The starting design is an antibody Fv that sits against a helical face of its target, an RNA polymerase sigma subunit from Betaproteobacteria.

Target: MRDRIEPPAPSAAAARDADICALLAAGDLTMAFDLLMRRYERHLHHLCLALLRRPELASEATQDALVRIWRALPSYNTALGAPSTWMYAITRNRCLSLLAKPDLRVESLSDEDVAFQAEQLSNPSETDNTADSQQVLQQLIGQLPDAQQQCLRLFYFEERQVAEVALMLGQPENTVKTHLHRARANLKHQLQQHGLADPALWLGH

Starting design: VH: EVQLQESGPSLVKPSQTLSLTCSVTGDSVSSGFWSWIRKFPGNKLEYMGYIIGSGSTNYHPSLKSRISITRDTSKNQYYLQLNSVTTEDTATYYCASFPPDVWGAGTTVTVSS VL: DIVLTQSPATLSVTPGDSVSLSCRASQSIDSDLHWYQQKSHESPRLLIKYASTRESGIPSRFSGSGSGTDFTLSINSVETEDFGMYFCQQDYTATFTFGGGTKLEIK

Numbering is sequential along each chain. The heavy chain covers target Phe33, Val67 and Trp70 and hydrogen-bonds to Glu41 and Gln63, while the light chain meets the stretch from target Gln63 to Arg71. All structures and binding changes here come from a computational model's assessment of each interface, not from measurement.

## Variant 1

Problem: Heavy-chain Ser30 grazes target Asp34. What does Ser30Thr do?

Solution: It is predicted to be severely damaging. The model finds no reliable placement for the antibody, which so faint a contact does not explain. The starting design remains the template, the best design so far, on which each variant is built.

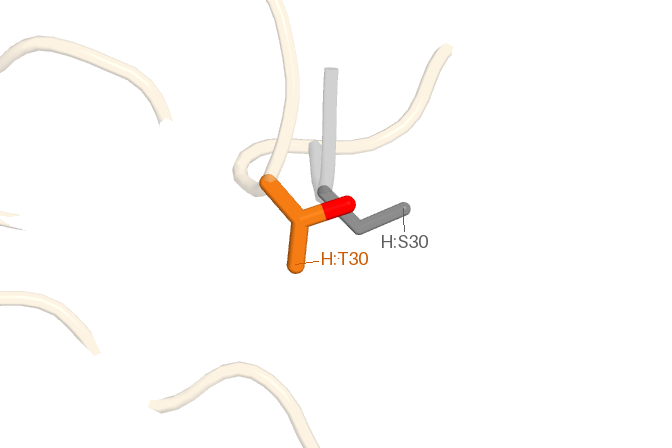
Heavy-chain Ser30Thr, with the old side chain gray and the new one orange; target residues, blue in close-ups, are too distant to appear. These views use one predicted model apiece and draw its polar contacts as dashes; the discussion ignores those that don't recur across predictions.

## Variant 2

Problem: Heavy-chain Asp101 has no stable target contact, and light-chain Tyr50 brushes target Arg71. How do Asp101Asn and Tyr50Arg fare together?

Solution: The pair outperforms the template in silico, and both replacements carry forward. Asn101 makes no lasting contact, and Arg50 lies near the similarly charged target Arg71. Light-chain Tyr92 gains a hydrogen bond to target Arg94, while light-chain Asp91 loses its backbone bond to target Arg71. These mixed changes do not clearly explain the gain, and neither replacement can be credited alone.

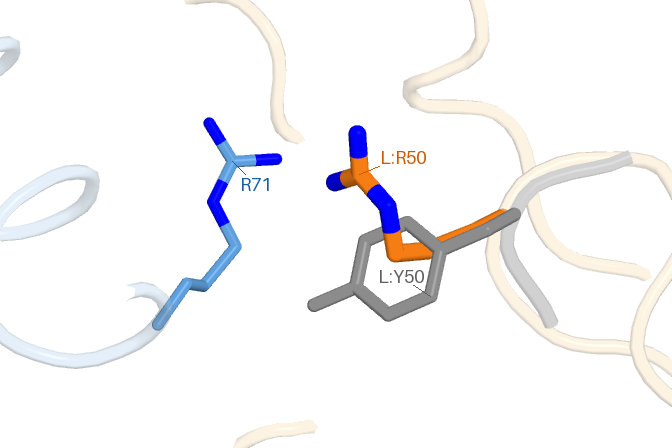
Light-chain Tyr50Arg beside target Arg71.

## Variant 3

Problem: Heavy-chain Ser30 still grazes target Asp34. What does Ser30Thr do on this template?

Solution: It is predicted to be tolerated, with little change, and is not adopted. Threonine keeps the same faint contact. The contrast with Variant 1 suggests that its effect depends on the surrounding design.

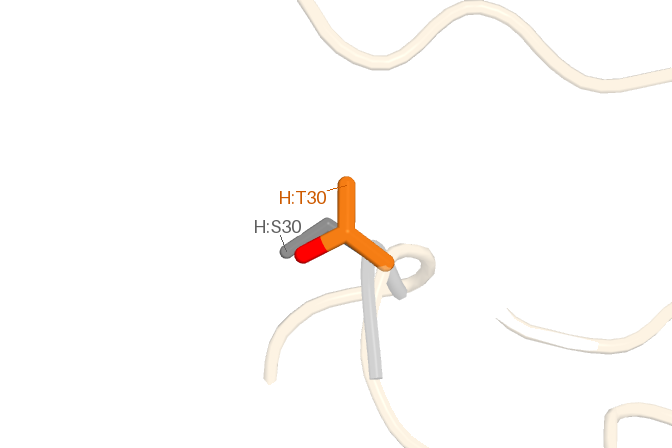
Heavy-chain Ser30Thr, with no target residue near enough to draw.

## Variant 4

Problem: Heavy-chain Ser54 hydrogen-bonds to target Glu41. What follows from Ser54Asp?

Solution: The modelled interaction gets much weaker, and no dependable pose emerges. A serine hydroxyl can donate a hydrogen bond to glutamate, whereas a negatively charged aspartate probably repels it.

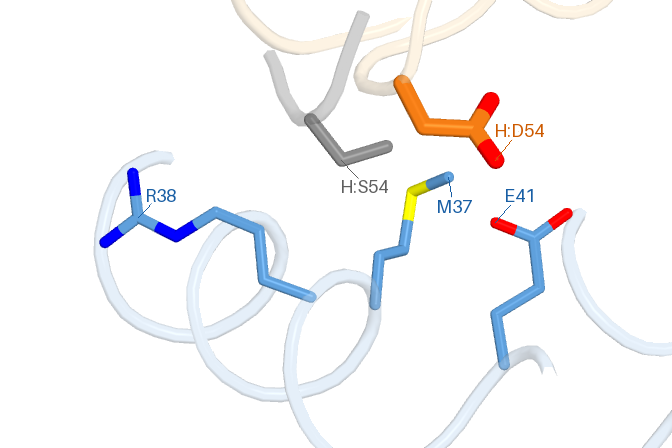
Heavy-chain Ser54Asp with target Met37, Arg38 and Glu41.

## Variant 5

Problem: Heavy-chain Asn58 rests against target Gln63. Light-chain Tyr92 makes a backbone hydrogen bond to target Arg68 and both leans on and hydrogen-bonds to Arg94. What happens with Asn58Ile plus Tyr92Glu?

Solution: This variant is predicted to bind far worse, and its placement is uncertain. Glutamate might seem suited to nearby arginines, but losing the tyrosine ring, the asparagine amide or both may outweigh any attraction.

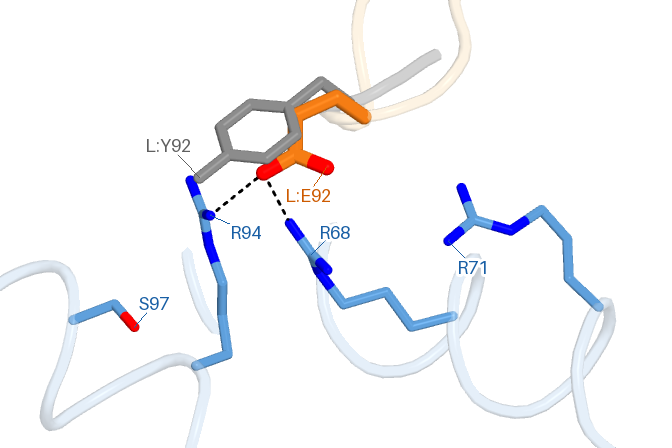
Light-chain Tyr92Glu with target Arg68, Arg71, Arg94 and Ser97.

## Variant 6

Problem: Light-chain Ala94 nestles against target Gln63 and forms a backbone hydrogen bond to Asp64. How does Ala94Leu compare?

Solution: It is predicted to diminish binding sharply. Leucine touches target Glu60, Gln63 and Asp64, but the backbone bond disappears. Heavy-chain Asn58 also leaves target Gln63, and light-chain Tyr92 loses its hydrogen bond to target Arg94. The extra bulk probably pushes the loop out of a close fit on this polar surface.

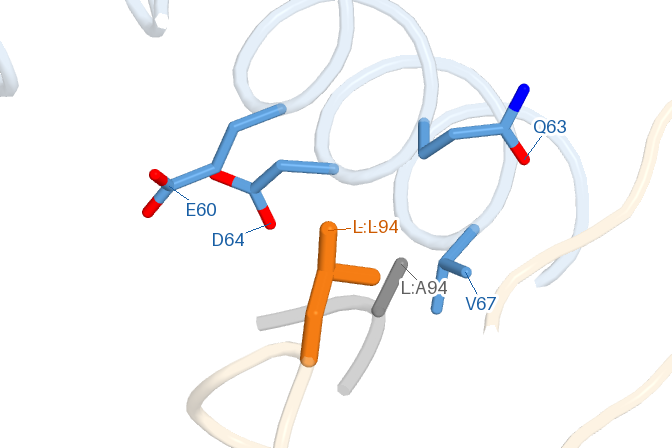
Light-chain Ala94Leu with target Glu60, Gln63, Asp64 and Val67.

## Variant 7

Problem: Light-chain Gln27 skims target Lys101, while light-chain Tyr92 engages target Arg68 and Arg94. What comes of Gln27Gly with Tyr92Asp?

Solution: The pair badly underperforms in silico, leaving no trustworthy pose. Together with Variant 5, this suggests that an acid substitutes poorly for Tyr92, although a second replacement clouds both cases.

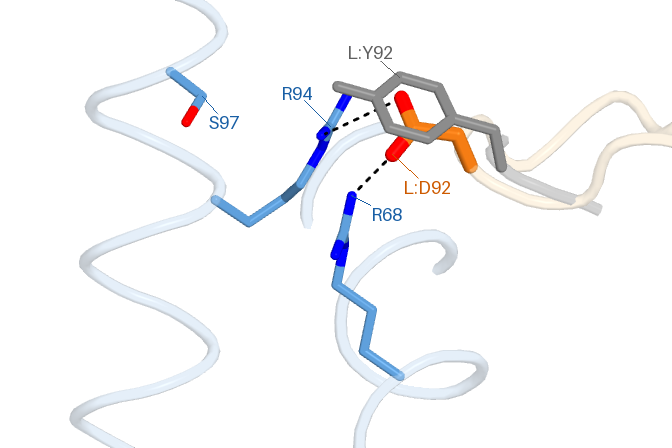
Light-chain Tyr92Asp with target Arg68, Arg94 and Ser97.

## Variant 8

Problem: Light-chain Asp32 forms a salt bridge with target Arg71. What is the effect of Asp32Gly?

Solution: The replacement is predicted to be highly damaging, and the model cannot settle on a bound arrangement. Glycine removes a negative charge that probably helps accommodate target Arg71, and it may also loosen the loop.

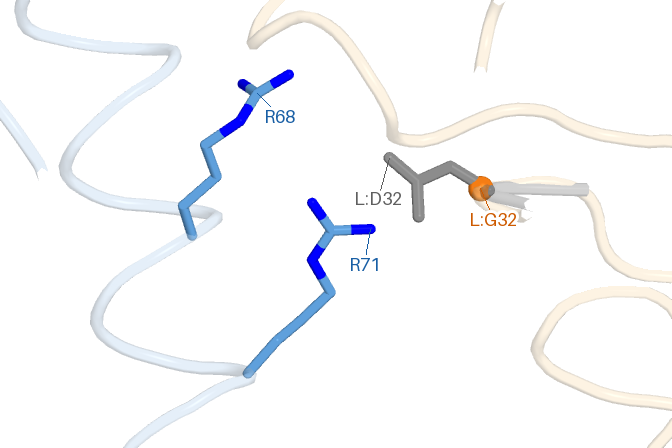
Light-chain Asp32Gly laid onto the template's pose, with target Arg68 and Arg71.

## Variant 9

Problem: Heavy-chain Phe33 lies against target Phe33, Val67 and Trp70. How does heavy-chain Phe33Leu fare?

Solution: Predicted binding is far worse, with no reliable pose to inspect. Leucine is also hydrophobic, but it probably cannot fill this largely aromatic patch as a broad, flat ring does.

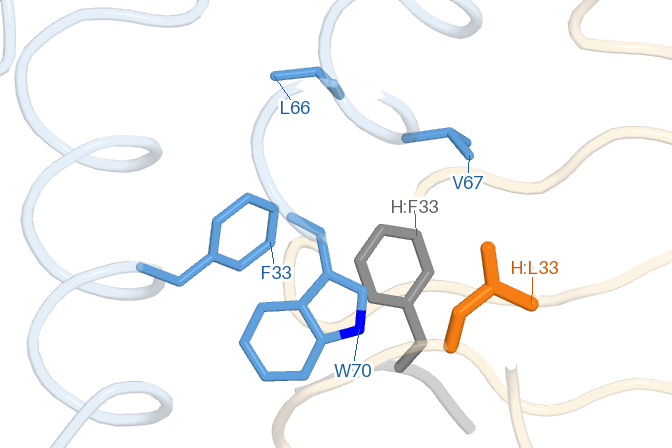
Heavy-chain Phe33Leu with target Phe33, Leu66, Val67 and Trp70.

## Variant 10

Problem: Heavy-chain Ser30 lightly touches target Asp34, and heavy-chain Pro100 has no consistent target contact. What do Ser30Thr and Pro100Phe do together?

Solution: The combination is predicted to be advantageous and becomes the template. Thr30 only grazes Asp34 and Phe100 finds no steady partner, so contacts do not explain the gain. Ser30Thr alone was neutral in Variant 3, which points to Phe100, perhaps acting through loop shape or in concert with Thr30.

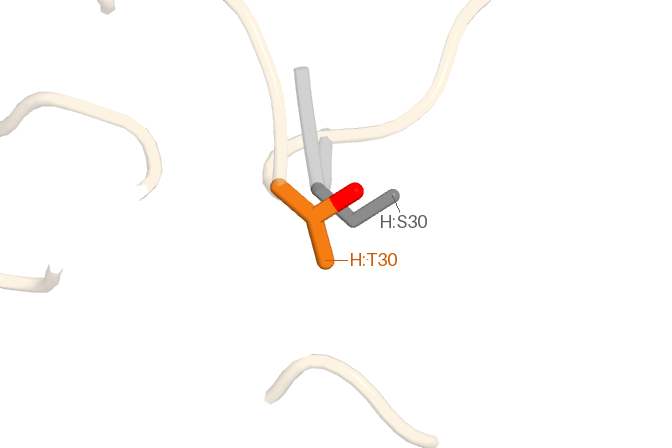
Heavy-chain Ser30Thr, with no target residue within drawing range.

## Variant 11

Problem: Heavy-chain Ser31 sits against target Thr30. What does Ser31Tyr change?

Solution: It is predicted to boost binding and joins the template. Tyrosine spreads across target Thr30, Met31 and Asp34. The added surface probably more than compensates for the contact that heavy-chain Phe33 loses with target Val67.

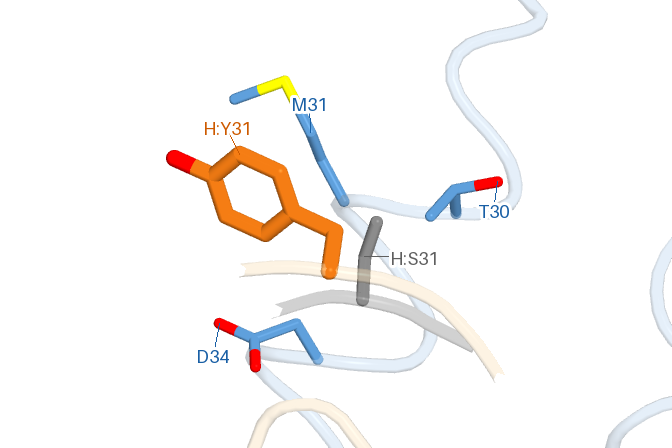
Heavy-chain Ser31Tyr with target Thr30, Met31 and Asp34.

## Variant 12

Problem: Heavy-chain Pro99 just reaches target Trp70 and Arg71. What results from Pro99Leu?

Solution: The modelled interaction gets weaker. Leucine presses against both residues, but neighbouring heavy-chain Phe98 loses its contact with target Arg71. That trade, or the loss of proline's rigidity, may cost more than the new packing provides.

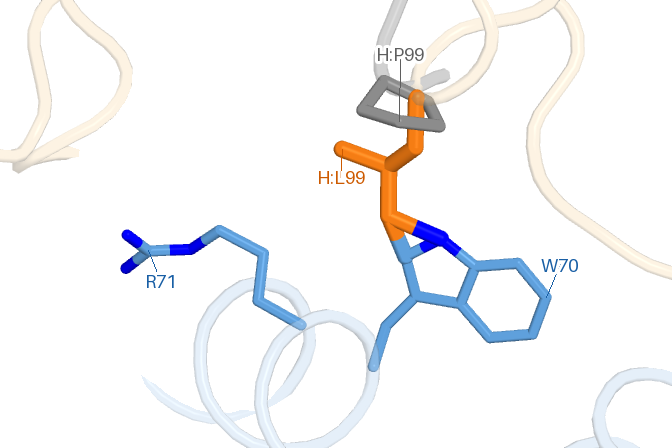
Heavy-chain Pro99Leu with target Trp70 and Arg71.

## Variant 13

Problem: Heavy-chain Tyr50 hydrogen-bonds to target Gln63, and heavy-chain Gly53 makes a backbone hydrogen bond to target Arg38. How does Tyr50Arg plus Gly53Ala perform?

Solution: It underperforms in silico by a wide margin. Heavy-chain Arg50 keeps the bond to Gln63, but Ala53 loses the one to Arg38 and merely brushes target Met37. Contacts also shift elsewhere, including a new salt bridge from light-chain Asp32 to target Arg68. The missing ring, the missing backbone bond or both could be responsible.

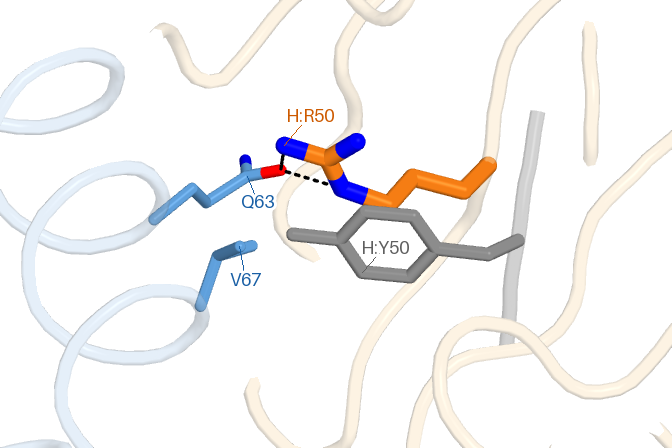
Heavy-chain Tyr50Arg with target Gln63 and Val67.

## Variant 14

Problem: Heavy-chain Tyr31 covers target Thr30, Met31 and Asp34, and heavy-chain Asn58 touches target Gln63. What happens with Tyr31Ser and Asn58Thr?

Solution: Together they are predicted to diminish binding greatly. Ser31 reaches only Thr30, while Thr58 still meets Gln63. Undoing the gain of Variant 11 likely accounts for part of the drop, and the branched threonine may add to it.

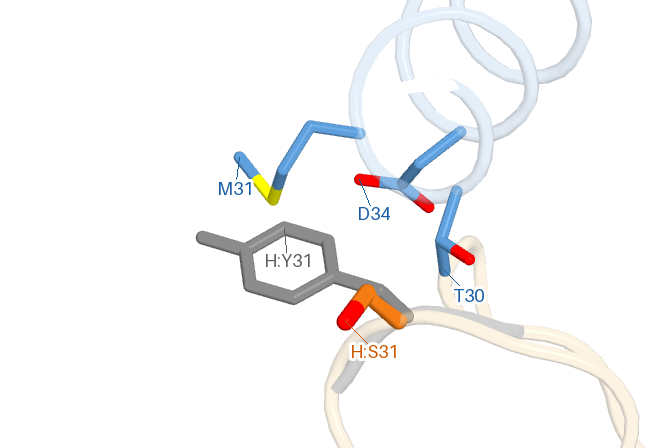
Heavy-chain Tyr31Ser with target Thr30, Met31 and Asp34.

## Variant 15

Problem: Light-chain Arg50 lies near target Arg71, and light-chain Phe96 rests on target Val67. What do Arg50Ala and Phe96Ile do?

Solution: The variant is predicted to bind worse. Neither new residue holds a target contact, although light-chain Asp91 now touches target Val67. Losing the ring's packing may outweigh any relief of charge repulsion, but the two replacements cannot be separated.

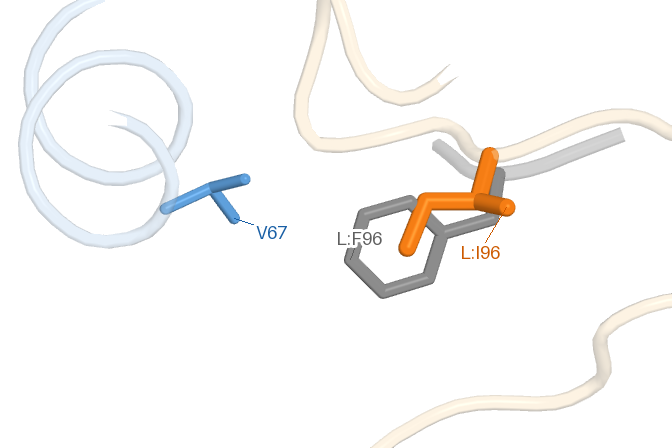
Light-chain Phe96Ile with target Val67.

## What the target favors

The best design overall is Variant 11, which is predicted to bind far better than the start. It carries heavy-chain Ser30Thr, Ser31Tyr, Pro100Phe and Asp101Asn, plus light-chain Tyr50Arg.

Final design: VH: EVQLQESGPSLVKPSQTLSLTCSVTGDSVTYGFWSWIRKFPGNKLEYMGYIIGSGSTNYHPSLKSRISITRDTSKNQYYLQLNSVTTEDTATYYCASFPFNVWGAGTTVTVSS VL: DIVLTQSPATLSVTPGDSVSLSCRASQSIDSDLHWYQQKSHESPRLLIKRASTRESGIPSRFSGSGSGTDFTLSINSVETEDFGMYFCQQDYTATFTFGGGTKLEIK

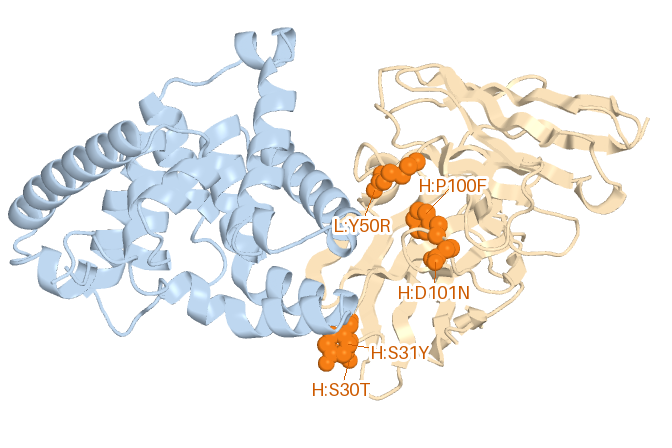
The final complex, with the target pale blue, the binder pale orange and side chains that differ from the start as orange spheres.

The predictions favor aromatic side chains over the target's hydrophobic surface. Heavy-chain Phe33 meets target Phe33 and Trp70, and heavy-chain Tyr31 covers target Thr30, Met31 and Asp34. Heavy-chain Phe98 and light-chain Phe96 add rings on target Val67, though neither is tested alone.

Around this core, the predictions favor matched polar groups. Heavy-chain Ser54 and Ser56 offer hydroxyls to target Glu41, and light-chain Asp91 and His34 engage target Arg71. Light-chain Asp32 also appears worth keeping, although its salt bridge is not among the final contacts. Light-chain position 94 does better with a small alanine that preserves its backbone bond to target Asp64. Paired replacements give more tentative support for heavy-chain Tyr50, Gly53 and Asn58 and light-chain Tyr92.

The predictions disfavor an acid facing target Glu41, removal of the acid at light-chain position 32, and leucine in place of heavy-chain Phe33. They also disfavor leucine at light-chain position 94 or heavy-chain position 99, where new contacts come at the expense of existing ones.